User: The target is Ribonuclease VapC from Acidimicrobiia.

Target sequence: MNTVLADGNLLVALVVSEHVHHMEASKWFESSDTRLATCPITEGTLLRFLIREGQTADQALGVLNAIRSQEWHEFWPDELAYDQSMLKGVIGHRQVTDAYLVALARNRNGQLATFDRGLHLLHGEPVIWLKG

Starting nanobody, numbered sequentially along the chain: QVQLQESGGGLVQPGGSLRLSCAASGRLLGVDDRSWFRQAPGKEREFVAVALFINGSTFYADSVQGRFTVSRDDAKNTVYLQMNSLKPEDTAVYYCAITGFLSPPENPEYWGQGTQVTVSA

Co-folded model of the target and the binder:
Amino acid sequence: MNTVLADGNLLVALVVSEHVHHMEASKWFESSDTRLATCPITEGTLLRFLIREGQTADQALGVLNAIRSQEWHEFWPDELAYDQSMLKGVIGHRQVTDAYLVALARNRNGQLATFDRGLHLLHGEPVIWLKG
Amino acid sequence: QVQLQESGGGLVQPGGSLRLSCAASGRLLGVDDRSWFRQAPGKEREFVAVALFINGSTFYADSVQGRFTVSRDDAKNTVYLQMNSLKPEDTAVYYCAITGFLSPPENPEYWGQGTQVTVSA
Repeated sequence: MNTVLADGNLLVALVVSEHVHHMEASKWFESSDTRLATCPITEGTLLRFLIREGQTADQALGVLNAIRSQEWHEFWPDELAYDQSMLKGVIGHRQVTDAYLVALARNRNGQLATFDRGLHLLHGEPVIWLKG
Repeated sequence: QVQLQESGGGLVQPGGSLRLSCAASGRLLGVDDRSWFRQAPGKEREFVAVALFINGSTFYADSVQGRFTVSRDDAKNTVYLQMNSLKPEDTAVYYCAITGFLSPPENPEYWGQGTQVTVSA
């Protein structure tokens, strides 16, 4: 069974119904039979977004815990150190976290799903681009 | 794909009670609000009740407040509508629905097939 890590933006899109990509994310998720992974980086992105949108910390954690309790969910720790291989092709500061997530997916023999075409173009095979 | 299946409809006398159930199946994220709507003959579909994912808060249409109770069992992916003190004007097809997190309850993402409730002497 293949496991896919959702990048932070995709995770937010899945959770928040008013997100511009919510329908696209939901349709992809519903049609998939893969496990969906989260990691501390992407979970943090979700928590920050929800708190910014007015949820309390307890409410935001409640959302995350509901996701974690699902049978399809898999947790991936942020267990890799940064190295030259991971940062190959990275030229902007905003690409650093994405490169880490790609590396995490490669380490798990899985994939990373994202709405970011540039991430797919830069890193190739482990990245699933969700542009419909 | 997400599917919703209502049950528990039927014929009941005025003043009676009925409990509707709606089981959800398919691949759900687990953070959705659960709601009930109804459509009487010749009328538009109207909101009845919602059970929010966050803190379990419930909200009701004025016409059913105090008589109907919505509840959810997340372990079974099921929402219930307990309908007490039923009146002929409650006669309708009742639909369960899933509303996205932080979405207005009038904008459901998924709908069930509906179950008929008829209140008559």

All structures and binding outcomes here are predictions from computed models, not measurements.

With R27K and Y110H, is the binder expected to hold the target any differently?

Advisor: Yes, it is predicted to hold better. In CDR1, Lys27 keeps arginine's packing on the target's Phe29 and Trp72 and its hydrogen bonds to the Ser32 and Thr34 backbone, but makes fewer contacts overall. In CDR3, His110 hydrogen-bonds to the target's Glu30 without tyrosine's packing. The binder's Leu29 newly reaches the target's Ile67, so the smaller side chains may let CDR1 settle better. This candidate becomes the parent.

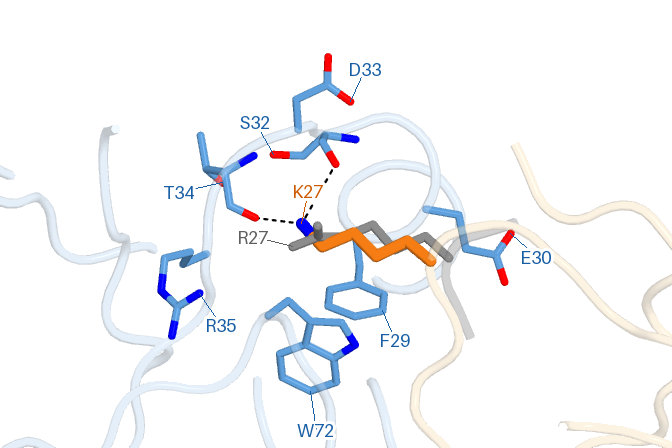
R27K, old side chain gray and new orange, with target residues including Phe29, Ser32, Thr34 and Trp72 in blue. In every panel, a dashed line is a polar contact in that particular model; the text counts only contacts that most of the models share.

User: Would G100N and F101W make the complex more or less stable?

Advisor: More stable, by prediction. In CDR3, Gly100 only grazes the target's Ser17, whereas Asn100 hydrogen-bonds to it and to the Val15 backbone. Trp101 gives up phenylalanine's backbone bonds to Ser17 but bonds to the Val15 backbone, and its larger ring adds the target's Leu50 and Gln55 to its packing on Val15 and Val63. The binder's Leu102 also gains contact with the target's Val16. Either mutation or both could be responsible, and both carry forward.

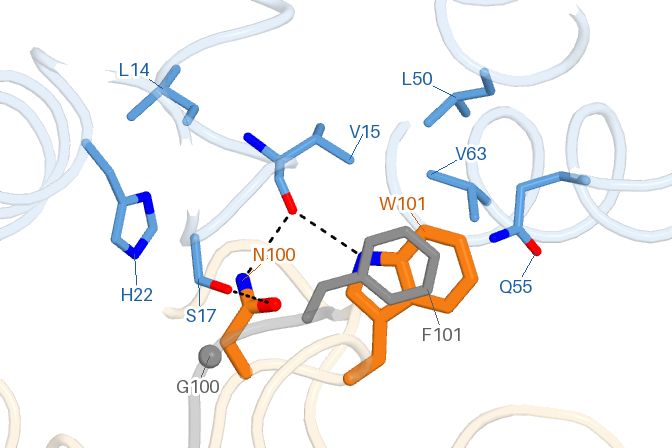
G100N and F101W with the target's Val15, Ser17, Leu50, Gln55 and Val63.

User: Give a verdict on K27R with N100S: tighter, looser or the same?

Advisor: Much looser in the model. Arg27 regains its wider contacts, but Ser100 trades asparagine's hydrogen bonds to the target's Val15 and Ser17 for one to His22. The binder's Trp101 and Leu102 lose their Val15 bond and Val16 packing, suggesting that asparagine helps organize the loop. The parent stays.

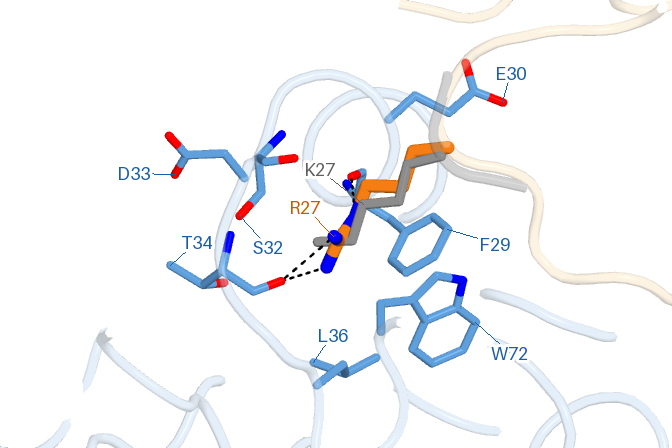
K27R with the target's Phe29, Glu30, Ser32, Thr34 and Trp72.

User: Is L28Q with L102S a gain or a loss for binding?

Advisor: A predicted loss. Gln28 keeps the bond to the target's Trp72, which uses the binder's backbone. Ser102 replaces greasy packing on the target's Val16 with hydrogen bonds to Ser17, while the binder's Asn100 loses its own Ser17 bond and Ile54 leaves the target's Gln59. The new polar contacts apparently don't compensate.

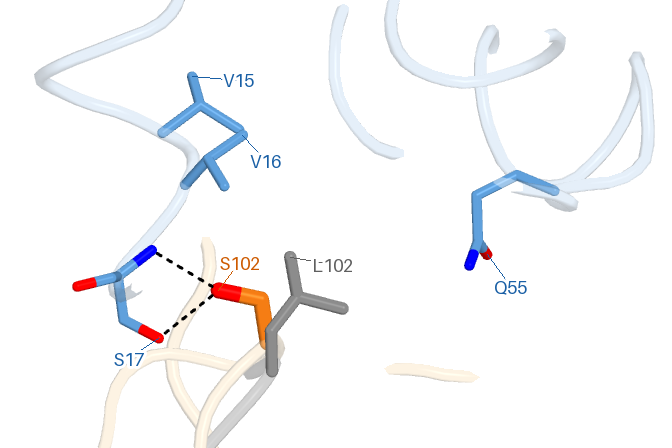
L102S with the target's Val15, Val16, Ser17 and Gln55.

User: Is the L28Y and L102G candidate a poorer binder than the parent?

Advisor: Yes, it is predicted to be far poorer. Tyr28 keeps only the backbone bond to the target's Trp72, and Gly102 has no side chain to cover Val16. Despite some new contacts, Asn100 and Trp101 lose bonds to the target's Ser17 and Val15, and the binder's Leu29 slips off the target's Phe29. Glycine may leave CDR3 too flexible.

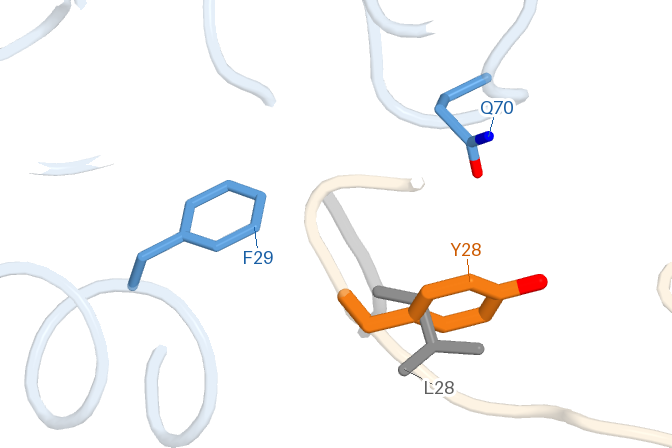
L28Y with the target's Phe29 and Gln70.

User: Do K27F and L29F change the binder's hold?

Advisor: Yes, the predicted hold is far weaker, with no reliable placement on the target. In the parent, Leu29 nestles among the target's Leu14, Val15, Phe29, Ile67 and Trp72. A rigid ring may not fit there, and phenylalanine at 27 cannot make lysine's side-chain hydrogen bonds, but both explanations are inferences.

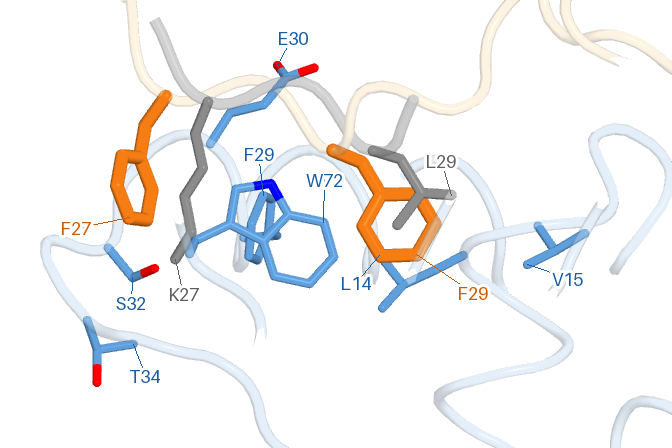
K27F and L29F with the target's Leu14, Val15, Phe29 and Trp72.

User: How stable would the complex be with K27P and L102Y?

Advisor: Far less stable by prediction, and the binding position is too uncertain to read contacts. Proline removes the lysine that reaches the target's Ser32 and Thr34, and may bend CDR1. Tyrosine puts a bulkier group where leucine meets the target's Val16.

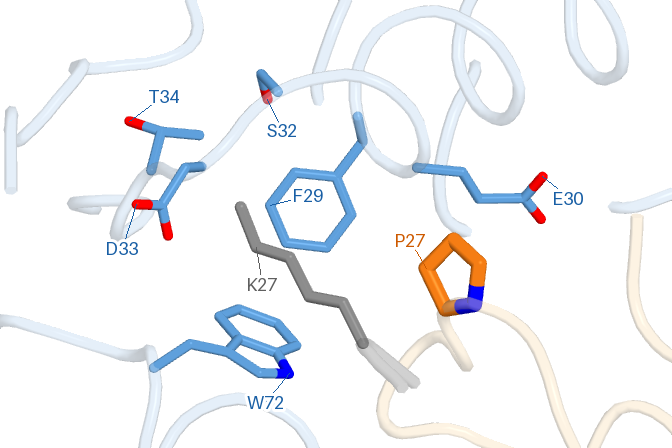
K27P with the target's Phe29, Ser32, Thr34 and Trp72.

User: Tighter, looser or the same with L28A and I54V?

Advisor: Much looser, as modelled. Ala28 retains the backbone bond to the target's Trp72, Val54 in CDR2 still rests against the target's Gln59, and Lys27 even gains a bond to the target's Ser32. Both side chains shrink, but the contacts don't explain the drop.

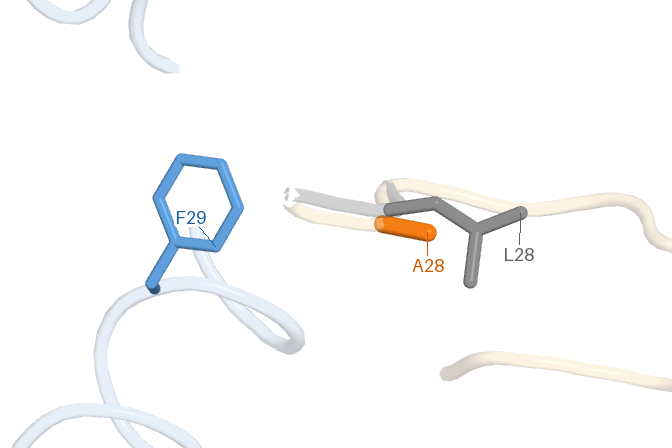
L28A with the target's Phe29.

User: Do K27P and S103H amount to a gain or a loss?

Advisor: A large predicted loss, with no trustworthy docked arrangement. Histidine replaces a small serine that hydrogen-bonds to the target's Ser17, and proline again removes lysine's contacts. Both Pro27 candidates behave this way, which casts suspicion on proline without isolating it.

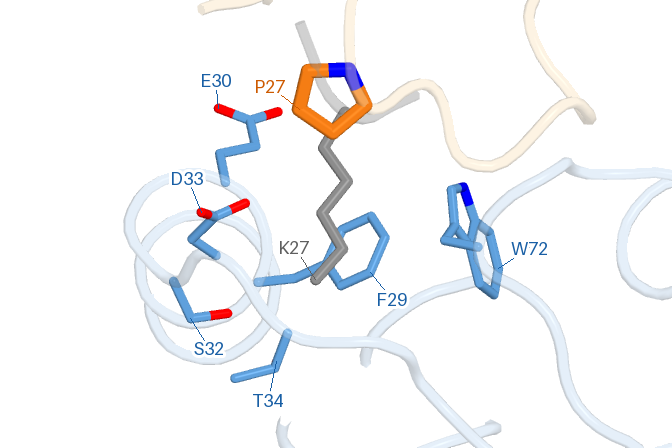
K27P with the target's Phe29, Ser32, Thr34 and Trp72.

User: Do S103A and P105V make a poorer binder than the parent?

Advisor: No, a better one is predicted. Ala103 gives up serine's hydrogen bond and merely brushes the target's Ser17, while neither proline nor valine at 105 makes lasting contact with the target. The contacts don't account for the gain, which might come from CDR3's shape. This candidate is the new parent.

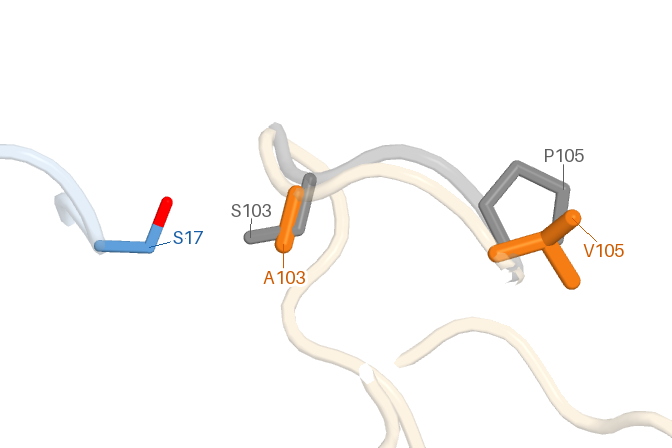
S103A and P105V with the target's Ser17.

User: Does the hold change with K27R and G30S?

Advisor: Yes, it weakens greatly in the prediction. Arg27 adds packing on the target's Glu30 and Ser32. Ser30 hydrogen-bonds to the target's Gln70, which glycine hardly reaches, but the binder's Val31 comes off the target's Val63. Glycine may permit a turn that serine strains, though arginine could also contribute.

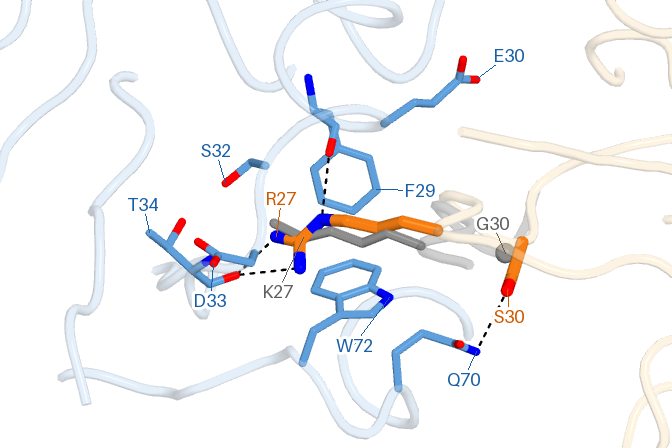
K27R and G30S with the target's Phe29, Glu30, Gln70 and Trp72.

User: Would L29Q and L102Y raise or lower the complex's stability?

Advisor: They are predicted to lower it sharply. Gln29 bonds to the target's Ser26 and still touches Phe29, but abandons Leu14, Val15, Ile67 and Trp72. Tyr102 keeps the target's Val16 and adds Glu18, while Trp101 loses its packing on the target's Val15 and the binder's Val31 shifts from Val63 to Val15. A polar amide in leucine's hydrophobic pocket seems the likelier cause.

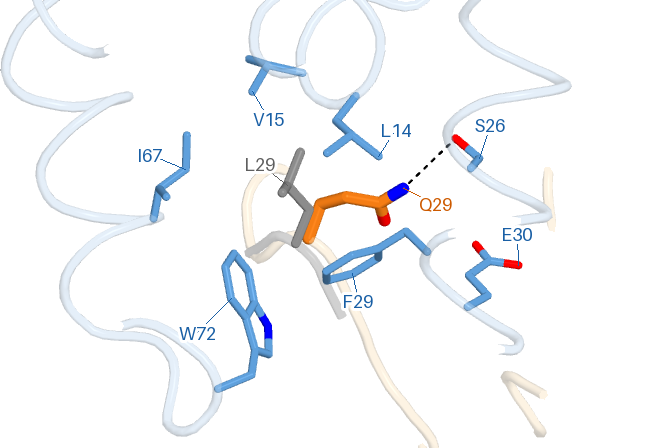
L29Q with the target's Leu14, Val15, Ser26, Phe29, Ile67 and Trp72.

User: What is the verdict on L29E with I54L?

Advisor: Predicted binding is much looser, and no dependable pose emerges. Burying a charged glutamate in leucine's pocket would be costly, which probably matters more than the modest reshaping at position 54, beside the target's Gln59.

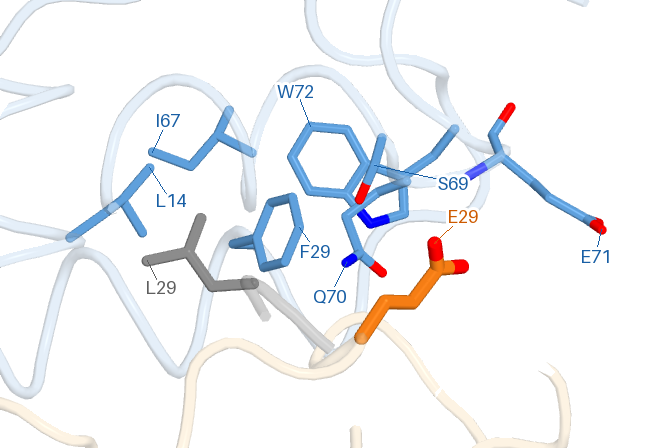
L29E, laid onto the parent's pose, with the target's Leu14, Phe29, Ile67 and Trp72.

User: Is A103E with H110F a gain or a loss?

Advisor: A large loss in the model. Glu103 bonds to the target's Ser17, but Asn100 loses its bond there. Phe110 lies against the target's Glu30 yet cannot hydrogen-bond to it as histidine does, and the binder's framework Val2 loses contact with that glutamate. Either disruption could matter.

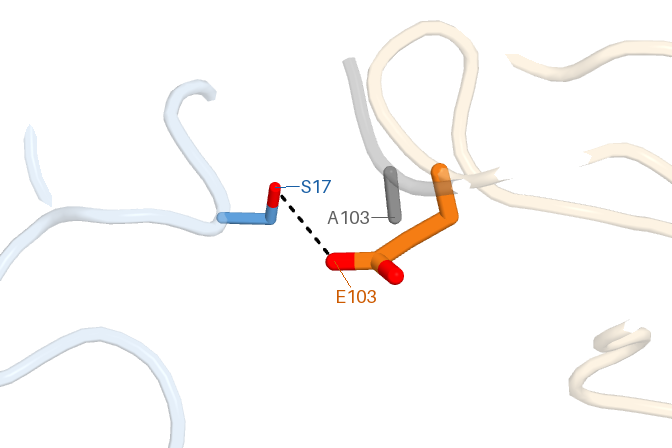
A103E with the target's Ser17.

User: Is the K27I and I54F candidate poorer than the parent?

Advisor: Yes, far poorer by prediction. Ile27 touches only the target's Phe29, losing Trp72 and the bonds to the Ser32 and Thr34 backbone. Phe54 meets the target's Gln59 as isoleucine does. The visible damage is at 27, where a short, branched side chain lacks lysine's reach and polar tip.

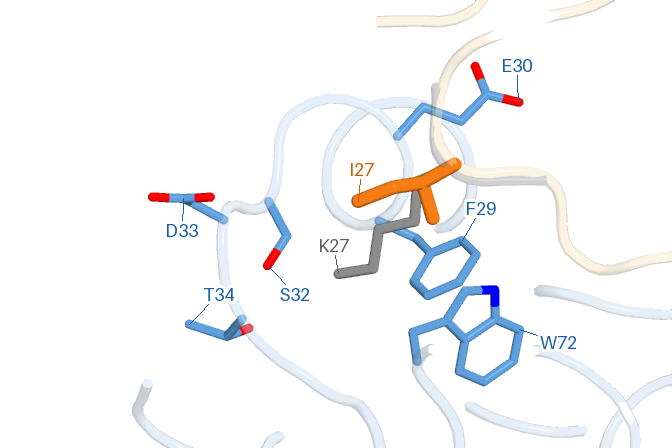
K27I with the target's Phe29, Ser32, Thr34 and Trp72.

User: Does the binder hold on differently with K27M and W101T?

Advisor: Yes, its predicted hold is much weaker. Met27 packs against the target's Phe29, Glu30 and Trp72 but makes no hydrogen bonds. Thr101 has no consistent contact, vacating tryptophan's site on the target's Val15, Leu50, Gln55 and Val63. Leu102 picks up Val15, but Ile54 and Asn100 lose their Gln59 contact and Ser17 bond. Both anchoring loops appear weakened.

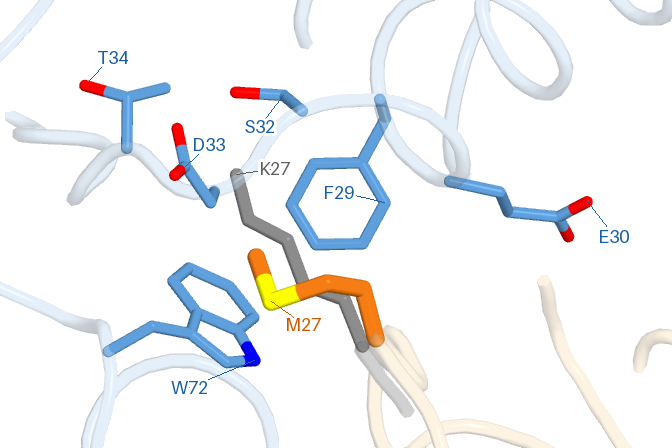
K27M with the target's Phe29, Glu30, Ser32, Thr34 and Trp72.

User: More or less stable with K27R and N100G?

Advisor: Much less stable, as computed. Arg27 again spreads its contacts, while Gly100 loses asparagine's bonds to the target's Val15 and Ser17. Trp101 and Ala103 form backbone bonds to Ser17, but Trp101's Val15 bond and Leu102's Val16 packing vanish, just as with Ser100. This supports an organizing role for asparagine, although arginine accompanies both replacements.

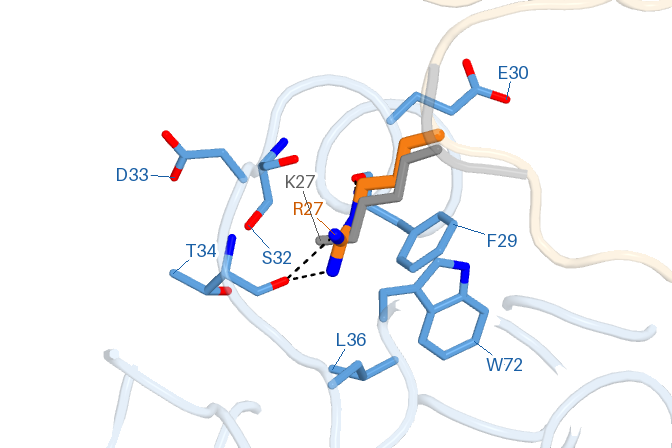
K27R with the target's Phe29, Glu30, Ser32, Thr34 and Trp72.

User: Which design comes out best overall?

Advisor: The one carrying R27K, G100N, F101W, S103A, P105V and Y110H. It is predicted to bind far better than the start, with a confidently modelled interface.

Its sequence: QVQLQESGGGLVQPGGSLRLSCAASGKLLGVDDRSWFRQAPGKEREFVAVALFINGSTFYADSVQGRFTVSRDDAKNTVYLQMNSLKPEDTAVYYCAITNWLAPVENPEHWGQGTQVTVSA

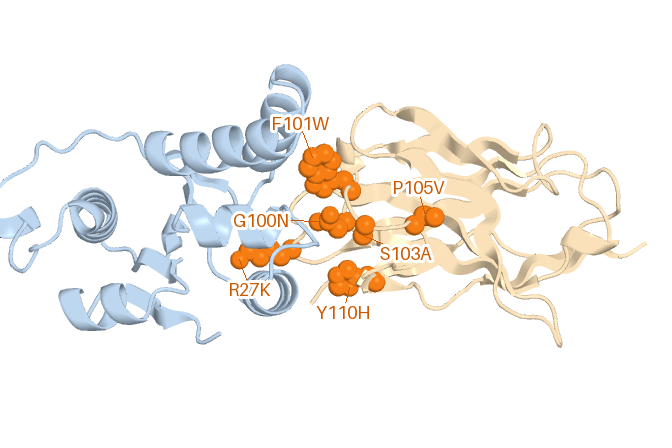
The whole final complex, target pale blue and binder pale orange, with side chains that differ from the start as orange spheres.

User: What does this target want from a binder?

Advisor: The predictions favor hydrophobic anchors bordered by well-placed hydrogen bonds, though paired mutations leave each position's share uncertain. In CDR1, they favor Leu29 in the pocket formed by the target's Leu14, Val15, Phe29, Ile67 and Trp72. Beside it, Lys27 lays its long chain against Phe29 and Trp72 and bonds to the Ser32 and Thr34 backbone.

In CDR3, they favor Asn100 bonding to the target's Val15 and Ser17, a large aromatic Trp101 spanning Val15 to Val63, and a greasy Leu102 on Val16. His110 offers the target's Glu30 a hydrogen bond, and Glu109 bonds to the target's His22, despite lying near the like-charged Glu30. The binder's Val31, Phe53 and Ile54 cover the target helix bearing Gln59, Val63 and Ala66.

The predictions discourage polar, charged or aromatic replacements at binder position 29, nonpolar residues at 27, and small residues at 100 to 102. They also favor keeping Leu28, Gly30 and Ile54. Avoid adding a hydrogen bond at the expense of existing contacts, as the candidates with Ser30, Ser102 and Glu103 all do.